# Substitutions in a minibinder against a bacterial GIY-YIG protein

The target is a bacterial GIY-YIG domain-containing protein.

Target sequence: MILPFCVYVLQSEKDLLLYHGFTTNLEQRLIDHNSKRTKSTSSRIPLKLIYCEFFITKTDALRRERYFKTSTGKKMLKLLLRDTFEKVNYPKR

Starting binder sequence: SELSDEERRERIAELVEEFKEAAREFAEDNVEEGSPEDALEEDLDMFDKILAAAGGDLALKVEQLEELIELARENREESRRARQ

The predicted pose of the binder on its target:
């Protein structure tokens, strides 16, 4: 069974900050972001993928996306991806 | 650090319970609708993932658990200020 619902995290190379998104087609979504076809990120390209999770249900994926946008979720993600954030020079707080 | 593996396992067990209690207390303090329950579920799932990523590195697990507990304390403090 394919896990069709994806929650992803991009880092803007322009501002070094993150973008959290949801999609059912990650490959196409990344193309859209970096081709300026996504209004919310068009001023922040290039964007690179640093993390993603796949879910069998849309409900679970959307709940996770909302969580990652909260203060707690961002801090938990930083703990999970400690080495990644160091490698990509994510701003320290 | 120079703790034995047995001492680290004991410390880990203590910290795991401390984190779970703090997460439950936060959820109880913020019983407004389904949102706090969703946050608890996500916190516990991320907690499990963070610990699994440390694998067999007991020293790293202790370090991450201490950071997770500090995060839980910060969240409660932020929540109390937001309600004032």
């Amino acid at each position: 069974m394919i896990l069709p619902f994806c929650v992803y995290v991009l880092q803007s190379e322009k501002d070094l900050l993150l973008y959290h998104g949801f999609t059912t087609n990650l490959e196409q979504r990344l193309i859209d972001h970096n081709s300026k076809r996504t209004k919310s990120t068009s001023s922040r390209i290039p964007l690179k993928l640093i993390y993603c999770e796949f879910f069998i249900t849309k409900t679970d994926a959307l709940r996770r996306e909302r969580y990652f946008k909260t203060s707690t979720g961002k801090k938990m993600l930083k703990l999970l991806l400690r080495d990644t954030f160091e490698k990509v020079n994510y701003p320290k707080r | 650090s120079e703790l034995s593996d047995e001492e680290r396992r004991e410390r880990i067990a203590e910290l795991v319970e401390e984190f779970k209690e703090a997460a439950r207390e936060f959820a109880e303090d913020n019983v407004e609708e389904g949102s706090p329950e969703d946050a608890l579920e996500e916190d516990l799932d991320m907690f499990d993932k963070i610990l699994a990523a440390a694998g067999g590195d007991l020293a790293l697990k202790v370090e991450q658990l201490e950071e997770l507990i500090e995060l839980a304390r910060e969240n409660r403090e932020e929540s109390r200020r937001a309600r004032q």

All structures and outcomes here are computed predictions, not measurements, and real binding may differ.

## The binder's loop and the helices beside it

Is F26→N/G34→I/F47→M predicted to disrupt association, given that binder F26 and G34 have no stable target contact and F47 only grazes target M76?

No, predicted association improves, and this variant becomes the working design. In the binder's loop, I34 now rests against target Y67 and T70, while N26 makes no stable contact and M47 still just grazes target M76. Binder K49 also gains a salt bridge to target E53. Isoleucine plausibly supplies nonpolar surface that glycine lacks, but the trial does not isolate it.

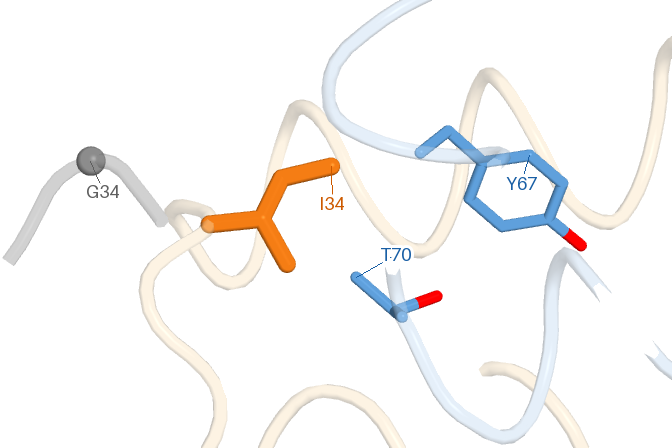
G34→I beside target Y67 and T70, with the old binder laid onto the new pose, the old side chain gray, the new one orange and target residues blue. These views use one predicted model apiece and draw its polar contacts as dashes; the text counts only contacts that most of the models share.

How does predicted affinity change with D43→P/L71→D, where binder D43 touches and hydrogen-bonds to target Y67, and binder L71 lies against target K75?

It falls sharply, and no reliable binding arrangement emerges. Proline may distort the binder's second helix, while aspartate puts a charge where a nonpolar side chain sat. Either could be responsible.

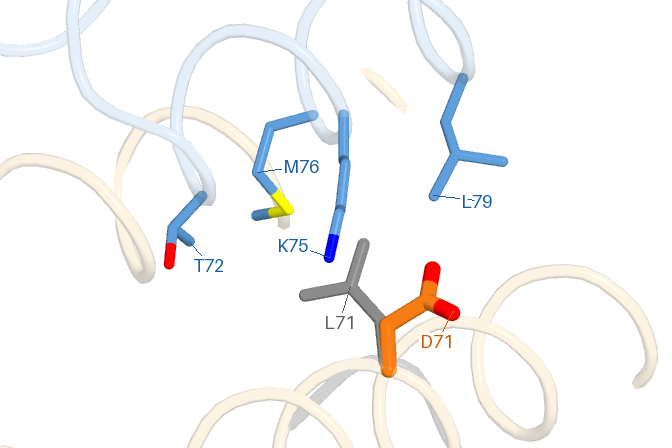
L71→D laid onto the earlier design's pose, with target T72, K75, M76 and L79.

Is D38→Y/Q64→W expected to bind worse, when binder D38 leans on target R63 and binder Q64 only brushes target L79?

Yes, predicted binding is worse. Binder Y38 still meets target R63, and the tryptophan reaches target R82. However, binder E32 loses its packing with target T70, binder E42 its packing with target R64, and binder K49 its salt bridge to target E53. The bulky rings may shift the binder's fit.

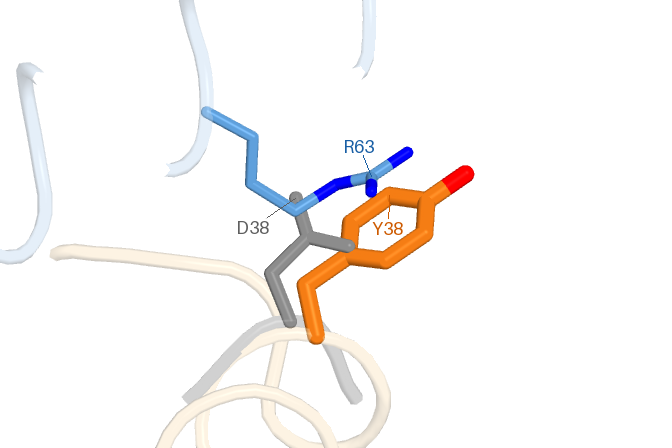
D38→Y next to target R63.

Does D43→N/M46→V/L68→D disrupt the modelled association, with binder D43 bonded to target Y67, binder M46 nestled among target R64, Y67, F68, M76 and L80, and binder L68 against target M76 and L79?

Yes, predicted association is severely disrupted, and the binder cannot be placed with confidence. Valine is short and poorly suited to helices, so it may leave the methionine's pocket underfilled, though the other substitutions could also contribute.

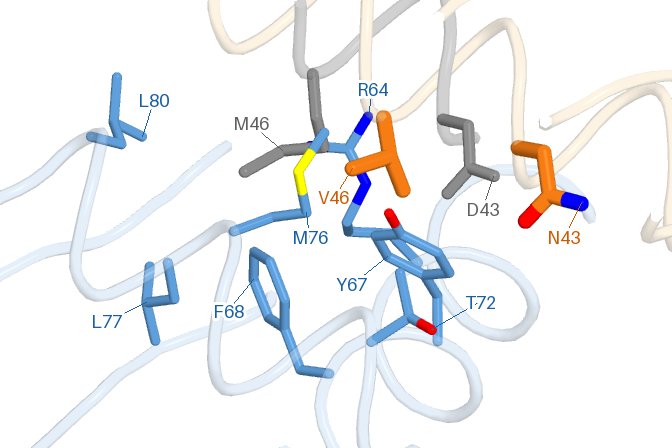
M46→V and D43→N laid onto the earlier design's pose, with target R64, Y67, F68, T72, M76, L77 and L80.

## Around target R63, R64, T70 and K75

What happens to predicted affinity with E42→L, which replaces a glutamate that touches target Y67 and forms both packing contacts and salt bridges with target R63 and R64?

Predicted affinity falls. The leucine keeps only target Y67. Binder D38 trades packing for a salt bridge with target R63, while binder I34 and M46 lose target Y67 and R64, respectively. Losing all contact between position 42 and the arginines may matter more than losing the charge itself.

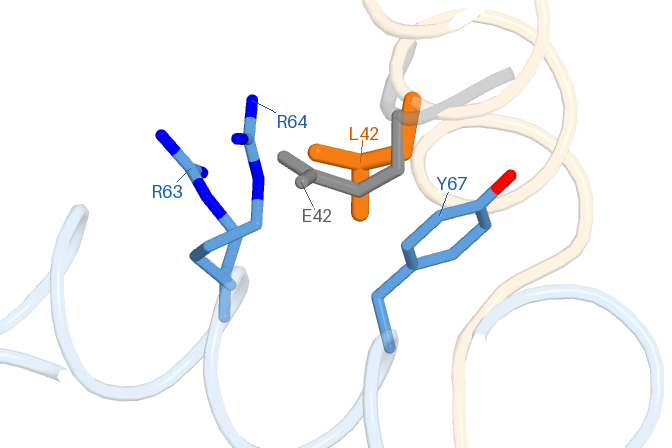
E42→L among target R63, R64 and Y67.

Is L71→E, which replaces the leucine resting on target K75, predicted to bind worse?

Yes, far worse, and the prediction yields no dependable complex. Although glutamate could in principle pair with lysine, this spot probably needs nonpolar contact with the lysine's hydrocarbon stem. That would also fit the earlier trial containing L71→D.

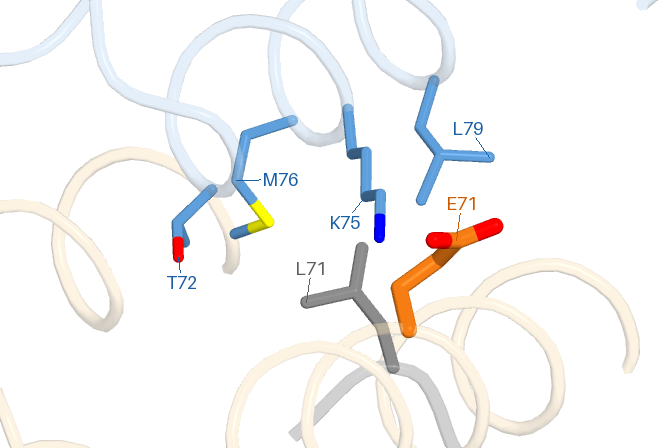
L71→E near target T72, K75, M76 and L79.

Does E33→V, at a loop position with no lasting target contact, disrupt the computed association?

Yes, computed association suffers greatly, leaving the binder's placement uncertain. The contacts do not explain this, although an effect on the loop's shape is possible.

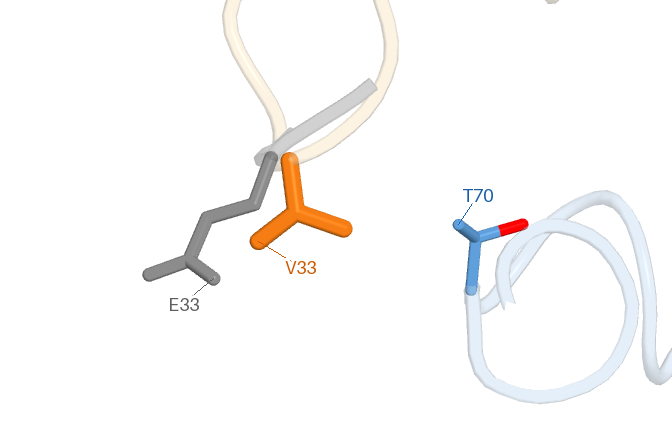
E33→V with target T70.

How does predicted affinity respond to A39→L/L71→I, where binder A39 just skims target Y67 and binder L71 meets target K75?

Predicted affinity rises, and both substitutions enter the working design. Binder L39 settles against target Y67, and binder I71 touches target M76 as well as K75. Binder N26 gains a hydrogen bond to target T72, and binder E32 and N75 bond to target S71, though binder E67 loses a salt bridge to target R82. Fuller nonpolar packing is a likely reason, but neither substitution can take sole credit.

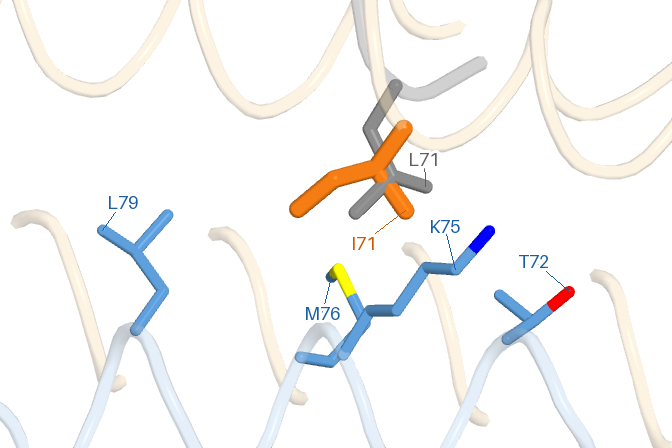
L71→I beside target T72, K75, M76 and L79.

## The target's M76, L79 and L80 patch and the nearby rim

Is F19→K/I50→V expected to bind worse, given that binder F19 lightly touches target M76 and binder I50 sits against target L79 and L80?

Yes, predicted binding is much worse, with no trustworthy bound structure. Lysine may unsettle the binder's nonpolar core, and the smaller valine may cover the target's leucines less well. The trial cannot separate these effects.

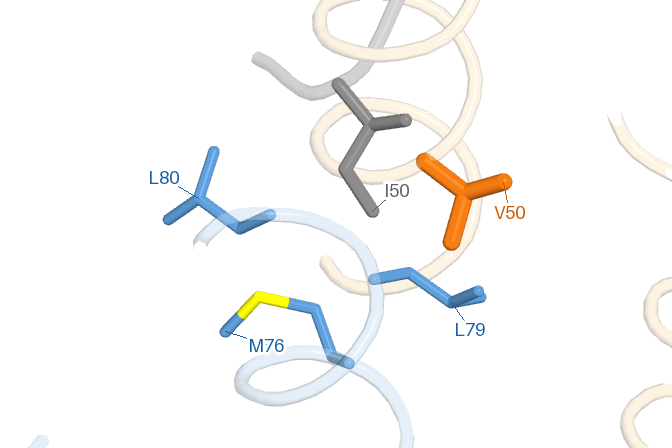
I50→V facing target M76, L79 and L80.

Does I34→L/E67→S disrupt predicted association, when binder I34 contacts target R66, Y67 and T70 and binder E67 contacts target L79?

No, predicted association is essentially unaffected, and the working design stays as it is. Binder L34 keeps target R66 and Y67 but loses T70. Binder S67 still touches target L79, and binder L60 picks up target R82. Most of the packing survives, which may explain the tolerance.

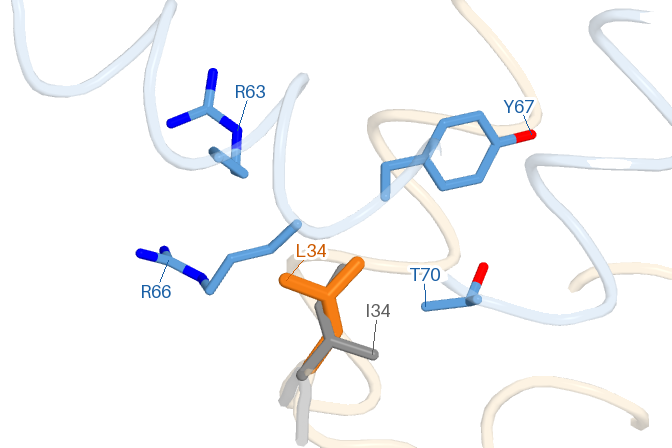
I34→L with target R63, R66, Y67 and T70.

What does L68→M do to predicted affinity, replacing a leucine that lies against target M76 and L79?

Predicted affinity rises, and M68 joins the working design. Of the leucine's partners, it keeps only target M76. Binder F19 and I50 now also press on that residue, and binder I71 exchanges it for target T72. Binder I34 and K49 lose target T70 and L80, respectively. Flexible methionine may let its neighbours settle differently, but the contacts offer no clear explanation.

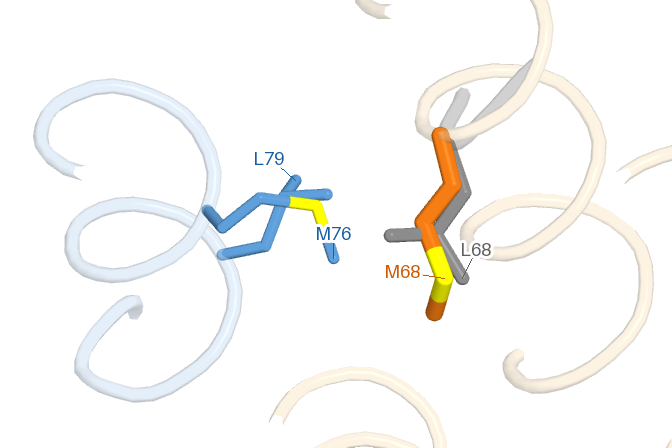
L68→M beside target M76 and L79.

Is N75→M, which removes an asparagine hydrogen-bonded to target T72, predicted to bind worse?

No, it is predicted to bind about equally, and it is not kept. The methionine lies along target S71, T72 and K75, so new packing may make up for the lost hydrogen bond.

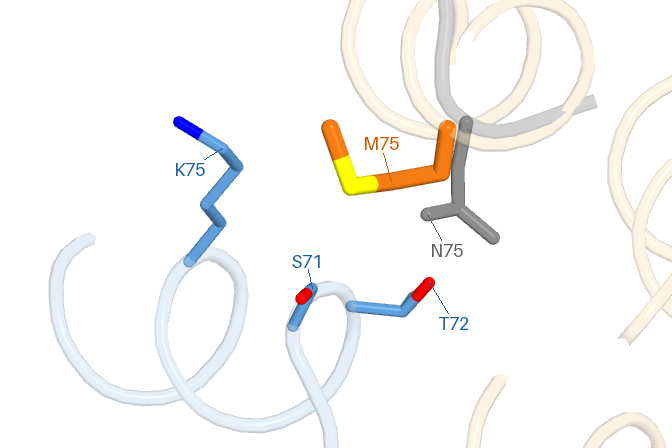
N75→M alongside target S71, T72 and K75.

## The centre of the interface and its flanks

Does D43→T/M46→Y disrupt the modelled association, given binder D43's hydrogen bond to target Y67 and binder M46's seat among target R64, Y67, F68, M76 and L80?

No, modelled association hardly changes, so the working design stands. Threonine preserves the hydrogen bond. Tyrosine keeps the methionine's partners, reaches target L77 and hydrogen-bonds to target Y51 and E53. The pocket appears to have room for a ring, though the cost of burying a hydroxyl may offset the new bonds.

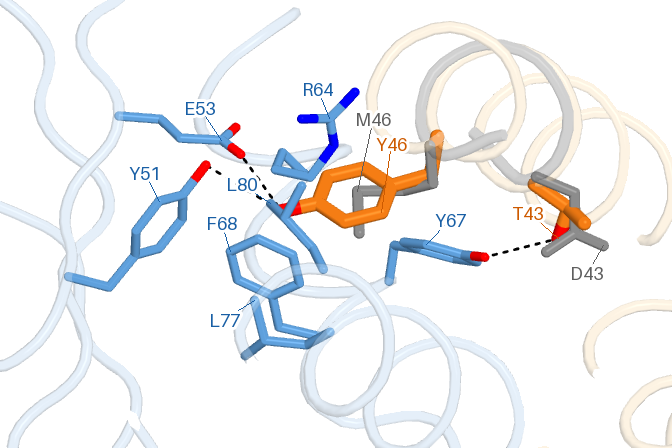
M46→Y and D43→T with target Y51, E53, R64, Y67, F68, L77 and L80.

How does predicted affinity change with E25→A/K49→I/I50→R, where binder E25 has no stable contact, binder K49 grazes target E53, R64 and L80, and binder I50 covers target M76, L79 and L80?

It drops steeply, and no convincing complex is predicted. A long, charged arginine on this nonpolar patch is a plausible cause, although the other substitutions are not ruled out.

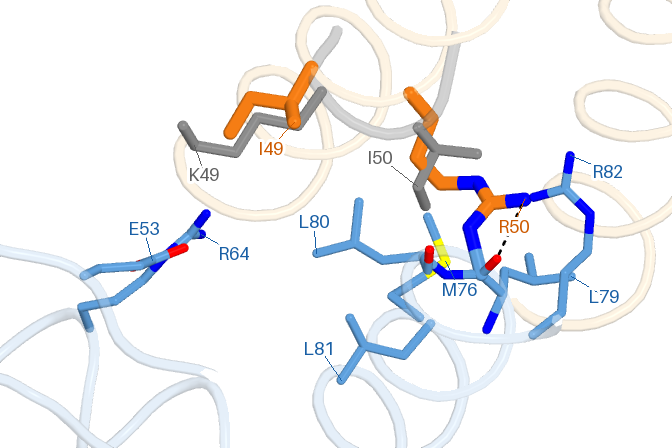
I50→R and K49→I with target E53, R64, M76, L79, L80, L81 and R82.

Is I50→W/E67→Y expected to bind worse, when binder I50 rests on target M76, L79 and L80 and binder E67 on target L79?

Yes, predicted binding is far worse. Both rings retain those partners, but binder M46 loses target M76 and L80, and binder K49 comes close to the like-charged target R64. The added bulk may wedge the central methionine away from the patch.

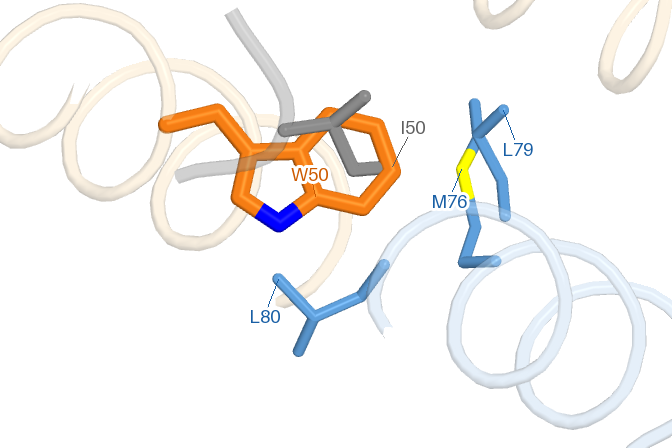
I50→W against target M76, L79 and L80.

Does M68→G, which removes a side chain touching target M76, disrupt the computed association?

No, computed association is about the same, and the working design retains M68. Glycine only brushes target M76 and L79, while binder M47 and K49 gain packing with target M76 and L80, respectively. Neighbours may compensate, which suggests that the earlier gain from methionine does not rest on its own contact.

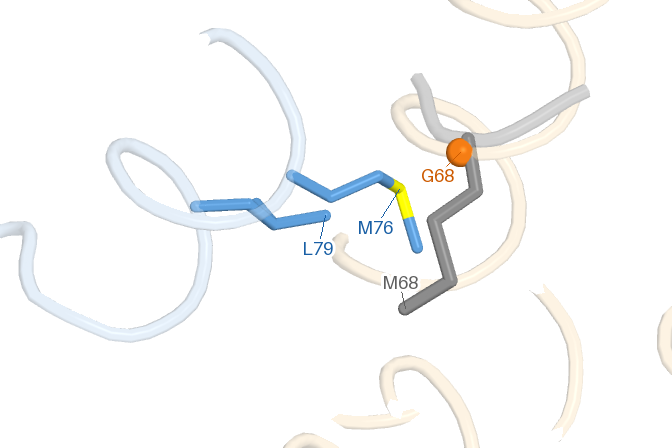
M68→G near target M76 and L79.

What becomes of predicted affinity with E42→F, which replaces the glutamate lying against target R63, R64 and Y67 and salt-bridged to both arginines?

Predicted affinity holds steady, and the working design keeps E42. Unlike leucine, phenylalanine stays against target R63 and R64 as well as Y67. Binder D38 moves its salt bridge from target R66 to R63. Aromatic rings pack well with arginine, which may offset the glutamate's lost salt bridges.

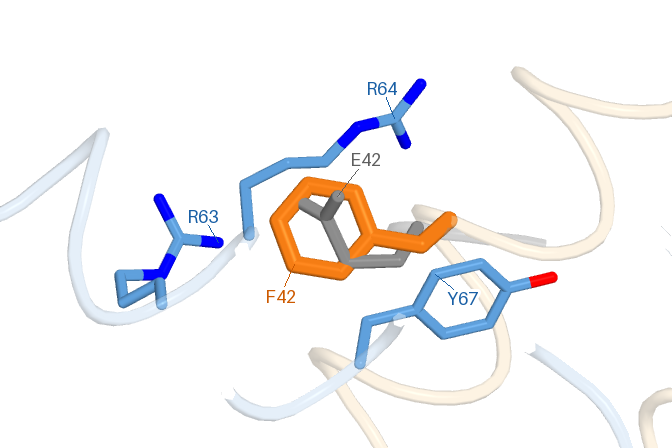
E42→F among target R63, R64 and Y67.

## The whole interface

The best design overall carries F26→N/G34→I/A39→L/F47→M/L68→M/L71→I. It is predicted to bind far better than the start, with a confidently modelled interface.

Final binder sequence: SELSDEERRERIAELVEEFKEAARENAEDNVEEISPEDLLEEDLDMMDKILAAAGGDLALKVEQLEEMIEIARENREESRRARQ

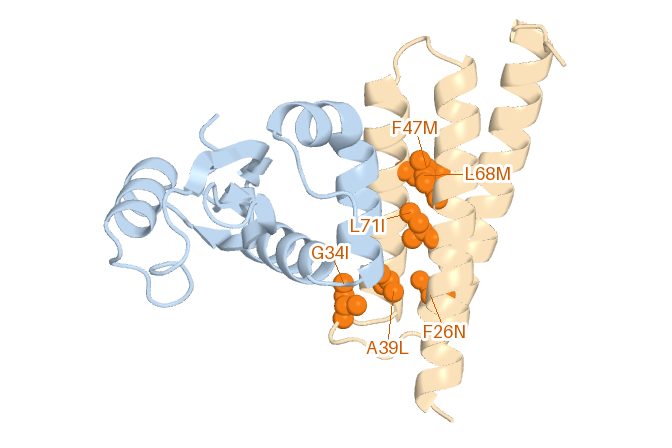
The final complex, with the target pale blue, the binder pale orange and side chains that differ from the start as orange spheres.

What does this target want from a binder?

The predictions favor nonpolar cover for target M76, L79 and L80, centred on a long or large side chain at binder position 46 and isoleucine at 50. Binder position 71 suits isoleucine or leucine against target K75. Position 68 does better with methionine than leucine, yet tolerates glycine.

Around target Y67, the favored designs have aliphatic side chains at binder positions 34 and 39 and a hydrogen-bonding aspartate or threonine at 43. Binder D38, E41, E42 and D45 complement target R63, R64 and R66, although phenylalanine also serves at 42.

The predictions argue against E42→L, L71→E and E33→V, each tested alone. Less certainly, because they come with other substitutions, they also discourage valine, arginine or tryptophan at binder position 50, valine at 46, proline at 43, charges at 19 or 68, and paired bulky rings at 38 and 64.